Scientist: The target is the lysozyme inhibitor LprI-like N-terminal domain-containing protein from Burkholderiales.

Target sequence: MKRRKLSMILCLAAASVTATANSQEPVCHNDGSGADSAVCAHQGFVRADAQLNDAYRAALDLLGGDTERADARAALVAAQRQWIKFRDADCQVQDRIFQHGTLRAAIVESCLKNLTEQRTKELKALWLP

Starting minibinder sequence: QKPYISEEDKEKLREIYEKYKDLEEYYPDFTEEEKALLEKLHNKGIKILGTTGAIDKIKEVLEQ

Modelled complex:
């Protein structure tokens, strides 16, 4: 009866016990070690980056409807290019401050994640006065 | 020590760069295969920082 039950392409392929020669993805265990913390933080950044991509695409689509908004759309593109450079540079400060610490990678990944999440909120708010 | 990139992976990166380098909107919608390569390289220490900035970083890696 229900038509909507089919799209669950299972992420079960993620359990590929890998006959493939491919390098294996590190697993986040939340065990408190420096290396594990970096893996967990990186996964958080990857998710935040995907959410940013969705928000940015949605913003471009809303501004792409007519010529009256073409210059606003171009301004958003330019702003996003500059914002990415800022994000990476800003997190370099954290990289250098903590360059000798065992949490260096986790701190940088968390910095990237947090700035990316904040930018997503900003892009979603563009049409909210 | 500089991380090693195989010639096969470097050629795949070049293909990604050529595919997306002229996007006016600065938003590559990478395929799952392309994302998997970028994660593989990240795990080897080649930091291509997220998909929204990846094209500029890919260019830097190819020019080293």
């Amino acid at each position: 009866m229900k038509r909507r039950k089919l799209s669950m392409i299972l992420c079960l392929a993620a359990a590929s016990v890998t006959a493939t020669a491919n390098s294996q993805e590190p697993v986040c265990h939340n065990d408190g070690s420096g290396a594990d913390s970096a893996v967990c933080a990186h996964q958080g950044f990857v998710r935040a980056d995907a959410q940013l991509n969705d928000a940015y695409r949605a913003a471009l689509d809303l501004l792409g409807g007519d010529t009256e908004r073409a210059d606003a759309r171009a301004a958003l593109v330019a702003a996003q290019r500059q914002w990415i450079k800022f994000r990476d540079a800003d997190c370099q400060v954290q990289d250098r401050i903590f360059q000798h610490g065992t949490l260096r990678a986790a701190i940088v990944e968390s910095c990237l994640k947090n700035l990316t999440e904040q930018r997503t909120k900003e892009l979603k708010a563009l049409w909210l006065p | 020590q500089k991380p090693y990139i195989s010639e096969e992976d470097k050629e795949k990166l070049r293909e990604i760069y050529e595919k997306y380098k002229d996007l006016e909107e600065y938003y590559p919608d990478f395929t799952e295969e392309e994302k998997a390569l970028l994660e593989k390289l990240h795990n080897k220490g080649i930091k291509i920082l997220g998909t929204t900035g990846a094209i500029d970083k890919i260019k830097e890696v190819l020019e080293q």

Every structure and binding outcome discussed here is computed rather than measured.

What does T51R/G53M do, in the binder's loop before helix 3?

Colleague: It underperforms the starting design in silico. Binder T51 hydrogen-bonds to target D49 and N53, while G53 only grazes target I84. The variant cannot be placed reliably, so its contacts are unknown. The longer side chains may crowd the loop, but neither can be blamed alone.

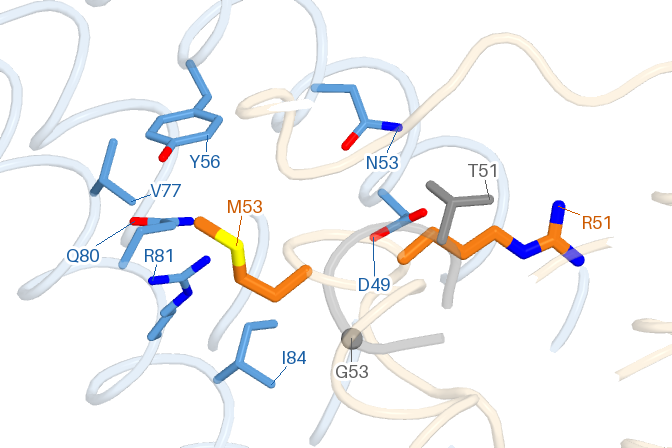
T51R/G53M near target D49, N53 and I84, with old side chains gray, new ones orange and target residues blue. In every panel, a dashed line is a polar contact in that particular model; a bond that most other predictions lack is treated as absent in the text.

Scientist: What about D56P, in helix 3?

Colleague: That variant is expected to be a much weaker binder. Binder D56 forms a salt bridge with target R81. Proline removes the charge and may disturb the helix, though there is no dependable model of the new complex to check.

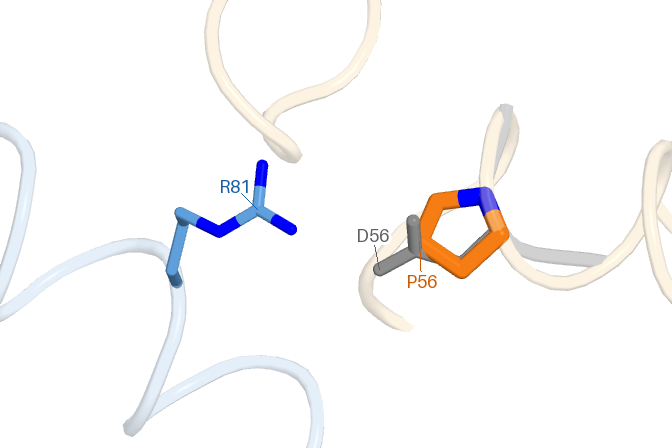
D56P laid onto the earlier design's pose, beside target R81.

Scientist: And E25V, in the loop before helix 2?

Colleague: It performs about the same in silico, so the starting design remains the baseline. Binder E25 makes a backbone hydrogen bond to target Y56 and a salt bridge with R73. Valine instead rests against target Y56 and L60, apparently an even trade of polar for nonpolar contact.

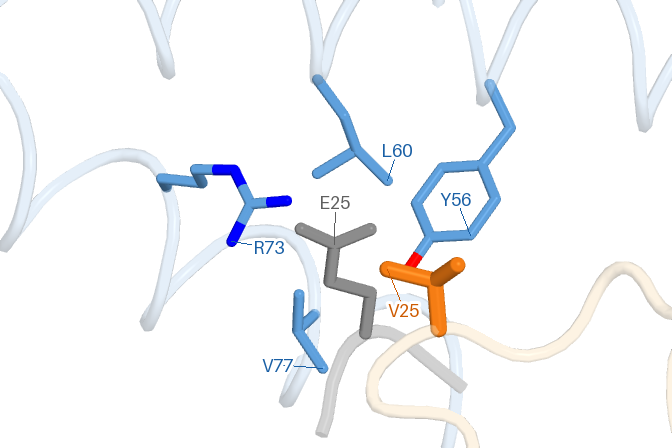
E25V with target Y56, L60 and R73.

Scientist: How does T51E fare?

Colleague: It underperforms by a wide margin in silico, and its placement is uncertain. Threonine's hydroxyl suits target D49 and N53, whereas glutamate would bring a negative charge toward D49. Repulsion is a plausible cause.

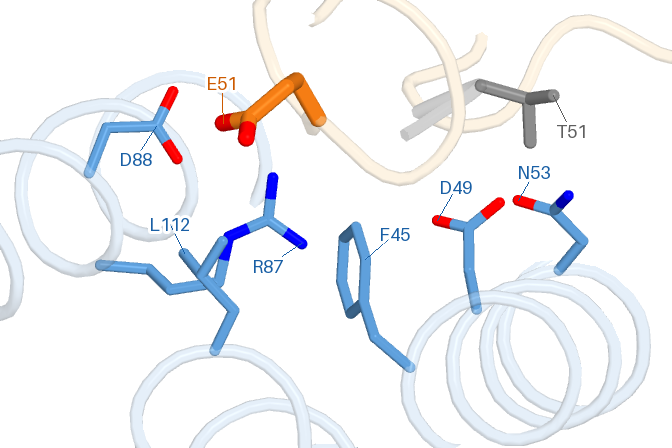
T51E laid onto the earlier design's pose, near target D49 and N53.

Scientist: What happens with E25W?

Colleague: A weaker binder is expected. The acid that pairs with target R73 is gone, and no clear binding arrangement emerges. Valine gives up that charge at no apparent cost, so tryptophan's bulk is the likelier problem.

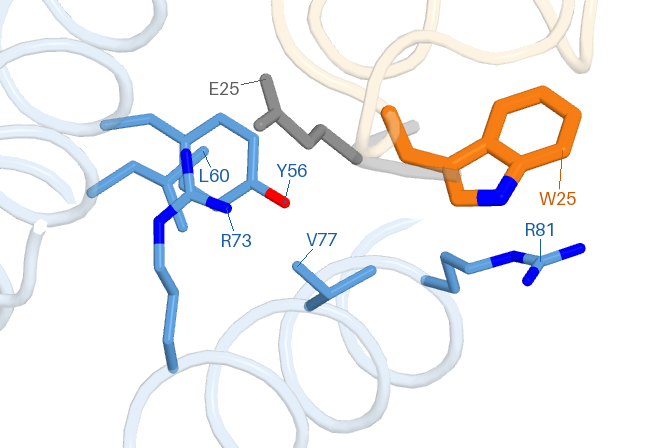
E25W with target Y56, L60 and R73.

Scientist: And T52Y, in the loop before helix 3?

Colleague: It underperforms the baseline in silico. Binder T52 nestles against target L52 and I84. A tyrosine ring may be too large for that space, but the modelled complex is too uncertain to show it.

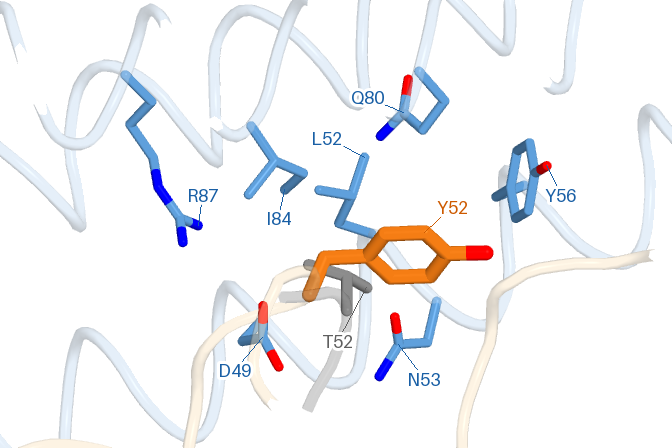
T52Y among target D49, L52 and I84.

Scientist: What does K57H do in helix 3?

Colleague: It outperforms the starting design in silico and becomes the baseline. The lysine only brushes target D88, while histidine hydrogen-bonds to it. The shorter, less flexible side chain may hold its donor in a better position.

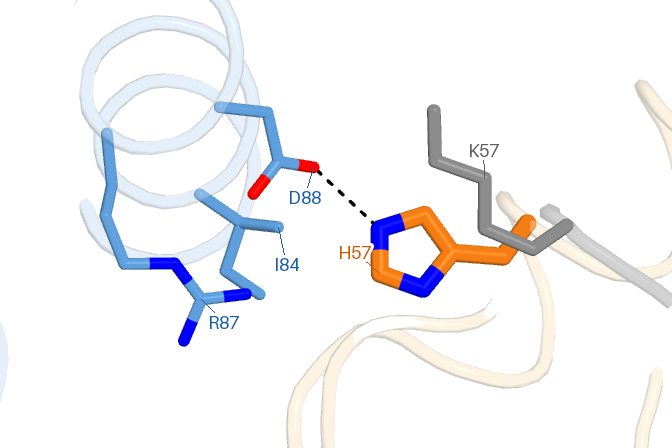
K57H with target I84, R87 and D88.

Scientist: With H57 in place, what about E39M in helix 2?

Colleague: It is expected to be a far weaker binder. Binder E39 lies against target H42 and hydrogen-bonds to it, while methionine finds no lasting contact. That histidine seems to need a polar partner.

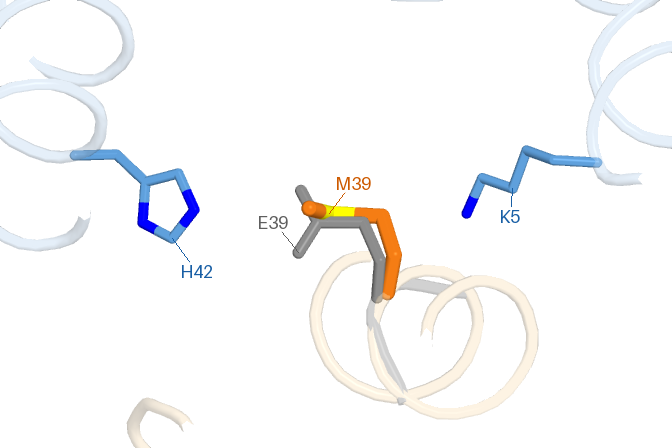
E39M near target K5 and H42, with the old binder laid onto the new pose.

Scientist: How about Y26F/G50D, one mutation in each of those loops?

Colleague: The pair underperforms heavily in silico. Binder Y26 leans on target R81, and F26 extends that contact to Y56, V77, Q80 and I84. Binder G50 skims target F45 and D49, but D50 holds no contact. The binder shifts: its E24 engages target Y56, R73 and V77, its E25 and Y27 lose contacts with Y56, and its E39 loses the hydrogen bond to target H42. Either mutation could be responsible.

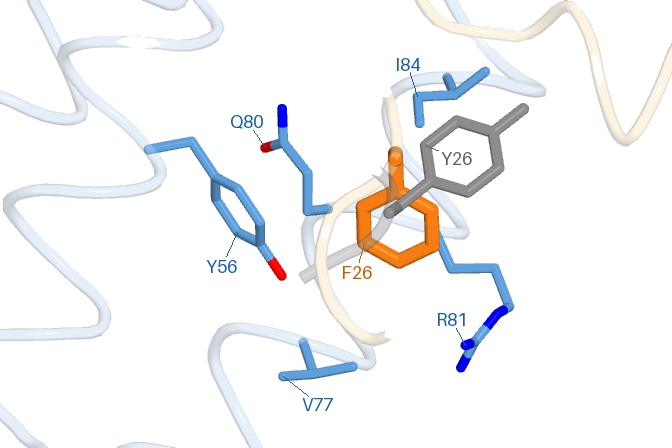
Y26F near target Y56, V77, R81 and I84, with the old binder laid onto the new pose.

Scientist: What comes of T51I?

Colleague: It is level with the baseline in silico and is not kept. Isoleucine loses the side-chain hydrogen bonds to target D49 and N53, but retains the backbone bond to D49 and sits against N53. The hydroxyl appears dispensable when a similarly branched, uncharged residue takes over.

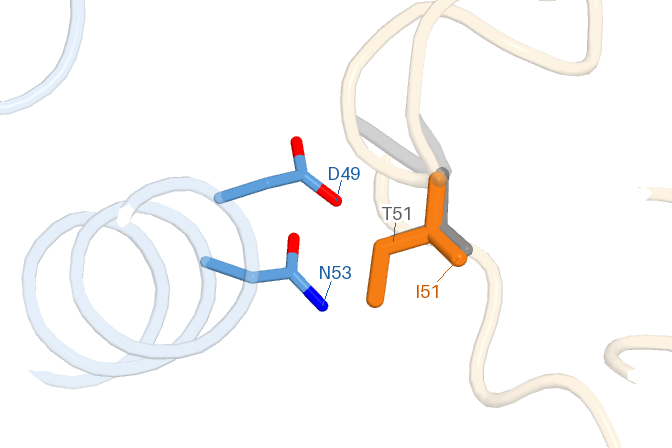
T51I beside target D49 and N53.

Scientist: And Y26F/H57E?

Colleague: This one is expected to be a weaker binder. F26 touches target Q80 and I84 as well as R81, while E57 replaces the hydrogen bond to target D88 with a nearby like charge. Binder L49 also loses its backbone bond to target R87, and binder T52 its contact with target L52. Repulsion could contribute, although the two mutations are not separated.

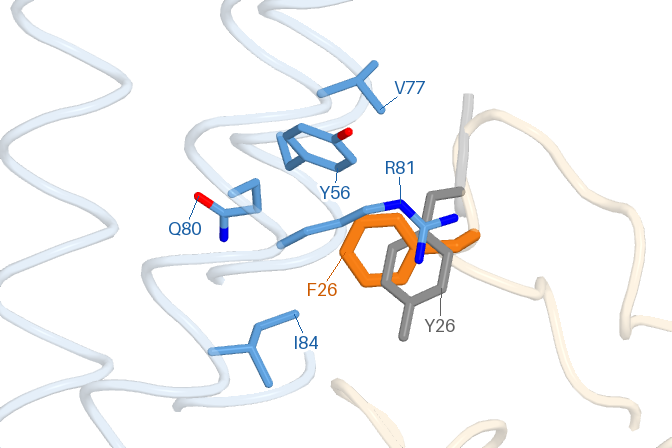
Y26F with target Q80, R81 and I84.

Scientist: What about G53F, in the loop before helix 3?

Colleague: In silico, it underperforms severely. Where glycine hardly reaches target I84, phenylalanine presses on I84 and Q80, and the binder moves. Its L49 loses the backbone bond to target R87, its T52 leaves target L52, and its E39 ends up near the like-charged target E25. The ring seems to make room for itself at the expense of other contacts.

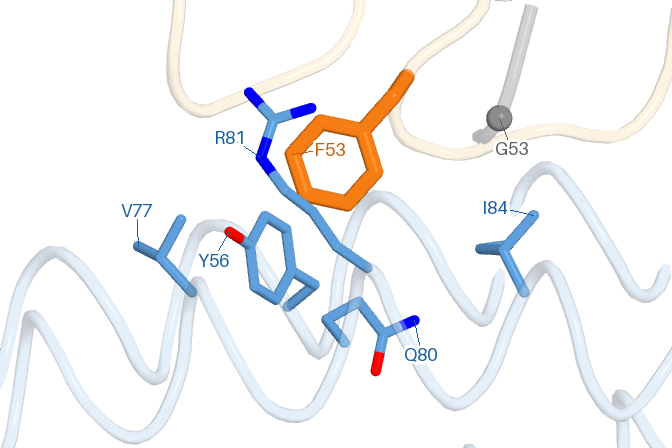
G53F with target Q80 and I84.

Scientist: How does K40T/T52S do, changing helix 2 and the following loop?

Colleague: It is expected to be a stronger binder, and both mutations join the baseline. Position 40 has no stable contact with the target either way. S52 keeps threonine's backbone and side-chain bonds to target D49, gives up contacts with target N53, L52 and I84, and gains a hydrogen bond to R87. That hints at serine as the cause, but this pair alone cannot establish it.

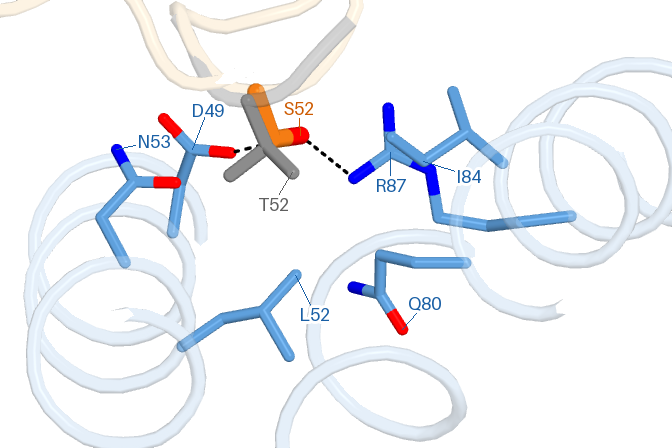
T52S with target D49, N53 and R87.

Scientist: What does T51I do on this baseline?

Colleague: Predicted binding is again about the same, so T51 stays. The backbone bond to target D49 survives, while the side-chain bonds go, as does a salt bridge from binder D29 to target R57. The contacts do not explain why those losses cost so little.

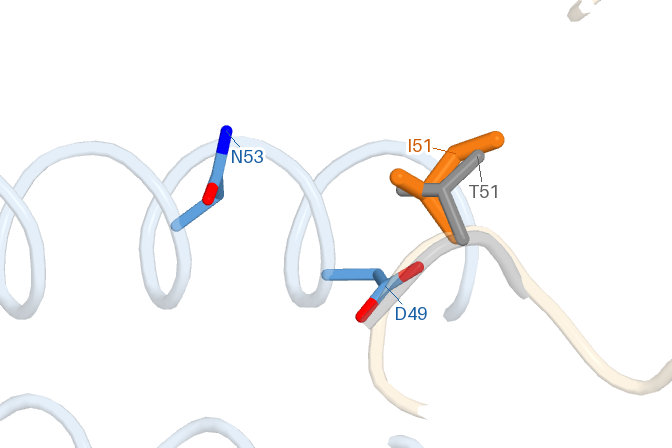
T51I with target D49 and N53.

Scientist: And E24W/Y26K, in the loop before helix 2?

Colleague: A much weaker binder is expected. In the baseline, binder E24 lightly touches target V77, and Y26 rests on target R81. The variant has no trustworthy placement. Lysine might be repelled by that arginine, or tryptophan might crowd the loop.

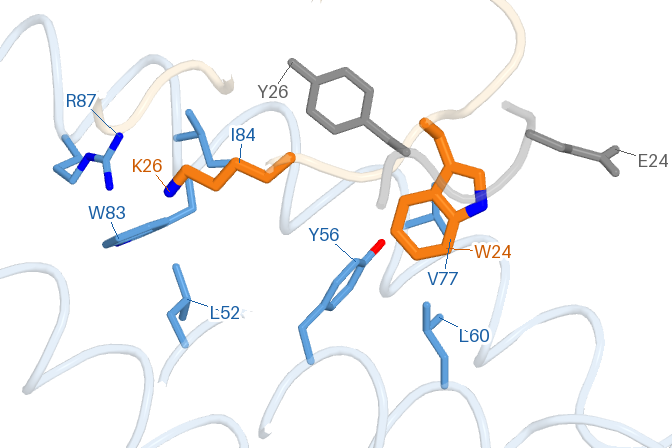
E24W/Y26K laid onto the earlier design's pose, near target Y56, V77 and I84.

Scientist: What if T40K restores the original lysine?

Colleague: It makes no real difference in silico, and the baseline keeps T40. Neither residue engages the target consistently. Since S52 does about as well with either one, the earlier gain most likely comes from T52S.

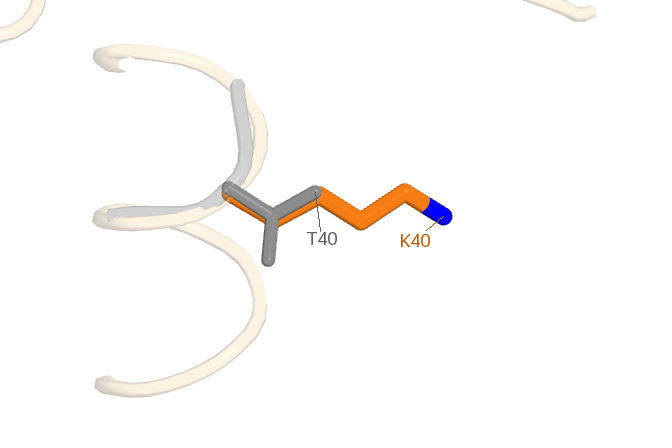
T40K, with no target residue close enough to be drawn.

Scientist: How does E25D fare?

Colleague: It outperforms the baseline in silico and is carried forward. Aspartate keeps the backbone bond to target Y56 and the salt bridge with R73, and adds a bridge to R57 and contact with L60. Binder D29 loses its own bridge to R57. The shorter acid seems better placed to serve both target arginines.

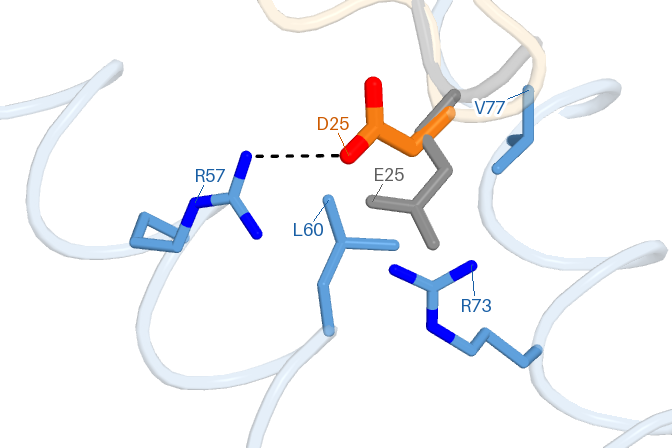
E25D with target R57, L60 and R73.

Scientist: What about Y26W/S52F?

Colleague: It greatly underperforms in silico. W26 lies on target R81 as tyrosine does. F52 touches target L52, N53, Y56, Q80 and I84, but forfeits serine's bonds to D49 and R87. Binder D25 also loses target R57, and binder L49 loses target D88. Together with T52Y, this suggests that rings suit position 52 poorly, though W26 may share the blame.

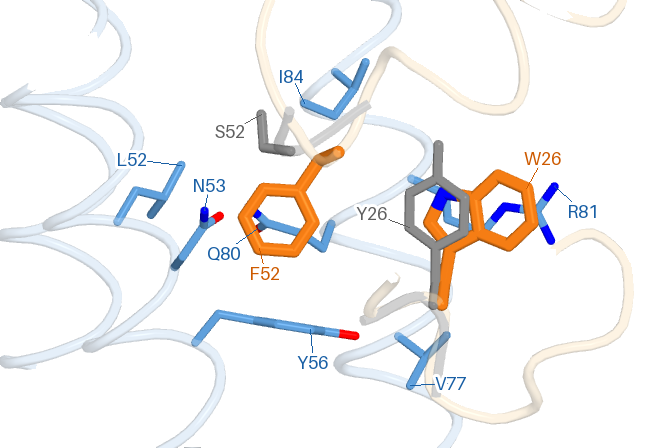
Y26W/S52F with target L52, Y56, R81 and I84.

Scientist: And Y26F/L49V, again in both loops?

Colleague: It is expected to be a far weaker binder. F26 adds target V77 and I84 to the R81 contact. V49 keeps leucine's backbone bond to target R87 but lies against F45 and L112 instead of D88. Binder D25 loses its salt bridge with target R73, which may matter, but the effect cannot be assigned to one mutation.

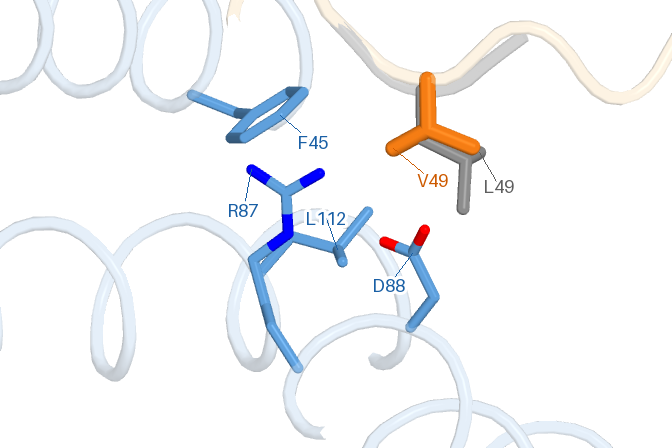
L49V with target F45, R87, D88 and L112.

Scientist: Which design comes out best overall?

Colleague: The one carrying E25D/K40T/T52S/K57H. It is expected to be a much stronger binder than the starting design, and its interface is predicted with confidence.

Final sequence: QKPYISEEDKEKLREIYEKYKDLEDYYPDFTEEEKALLETLHNKGIKILGTSGAIDHIKEVLEQ

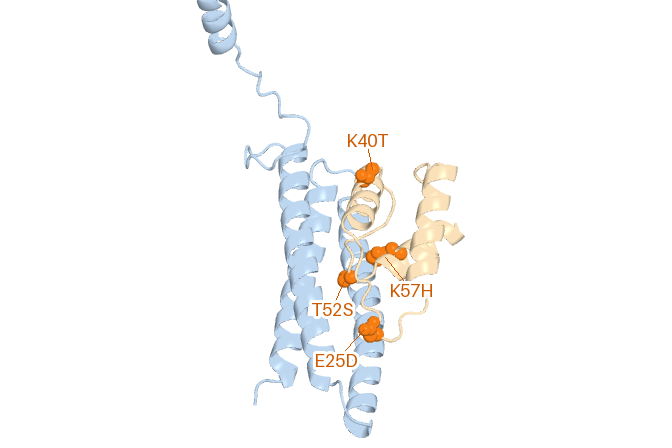
The whole final complex, with the target pale blue, the binder pale orange and the side chains that differ from the start as orange spheres.

Scientist: So what does this target want from a binder?

Colleague: The predictions favor compact, well-placed polar groups: aspartate at binder position 25 for target R57 and R73, serine at 52 for target D49 and R87, and histidine at 57 for target D88. They also favor keeping binder E39 for target H42 and binder D56 for target R81. Position 51 accepts threonine or isoleucine, both preserving the backbone bond to target D49, while lysine and threonine serve equally at 40.

The rest of the modelled interface comes from binder Y26 on target R81, binder Y27 on target N53, Y56 and R57, binder L49 at target R87 and D88, and binder H42 at target H42 and E109. Every variant replacing Y26 underperforms in silico, though always with a second mutation present.

The predictions argue against large rings at 25, 52 and 53, charge at 51, proline at 56 and probably an acid at 57. Variants that add nonpolar contact fare poorly when they also shift the binder or break its polar contacts elsewhere.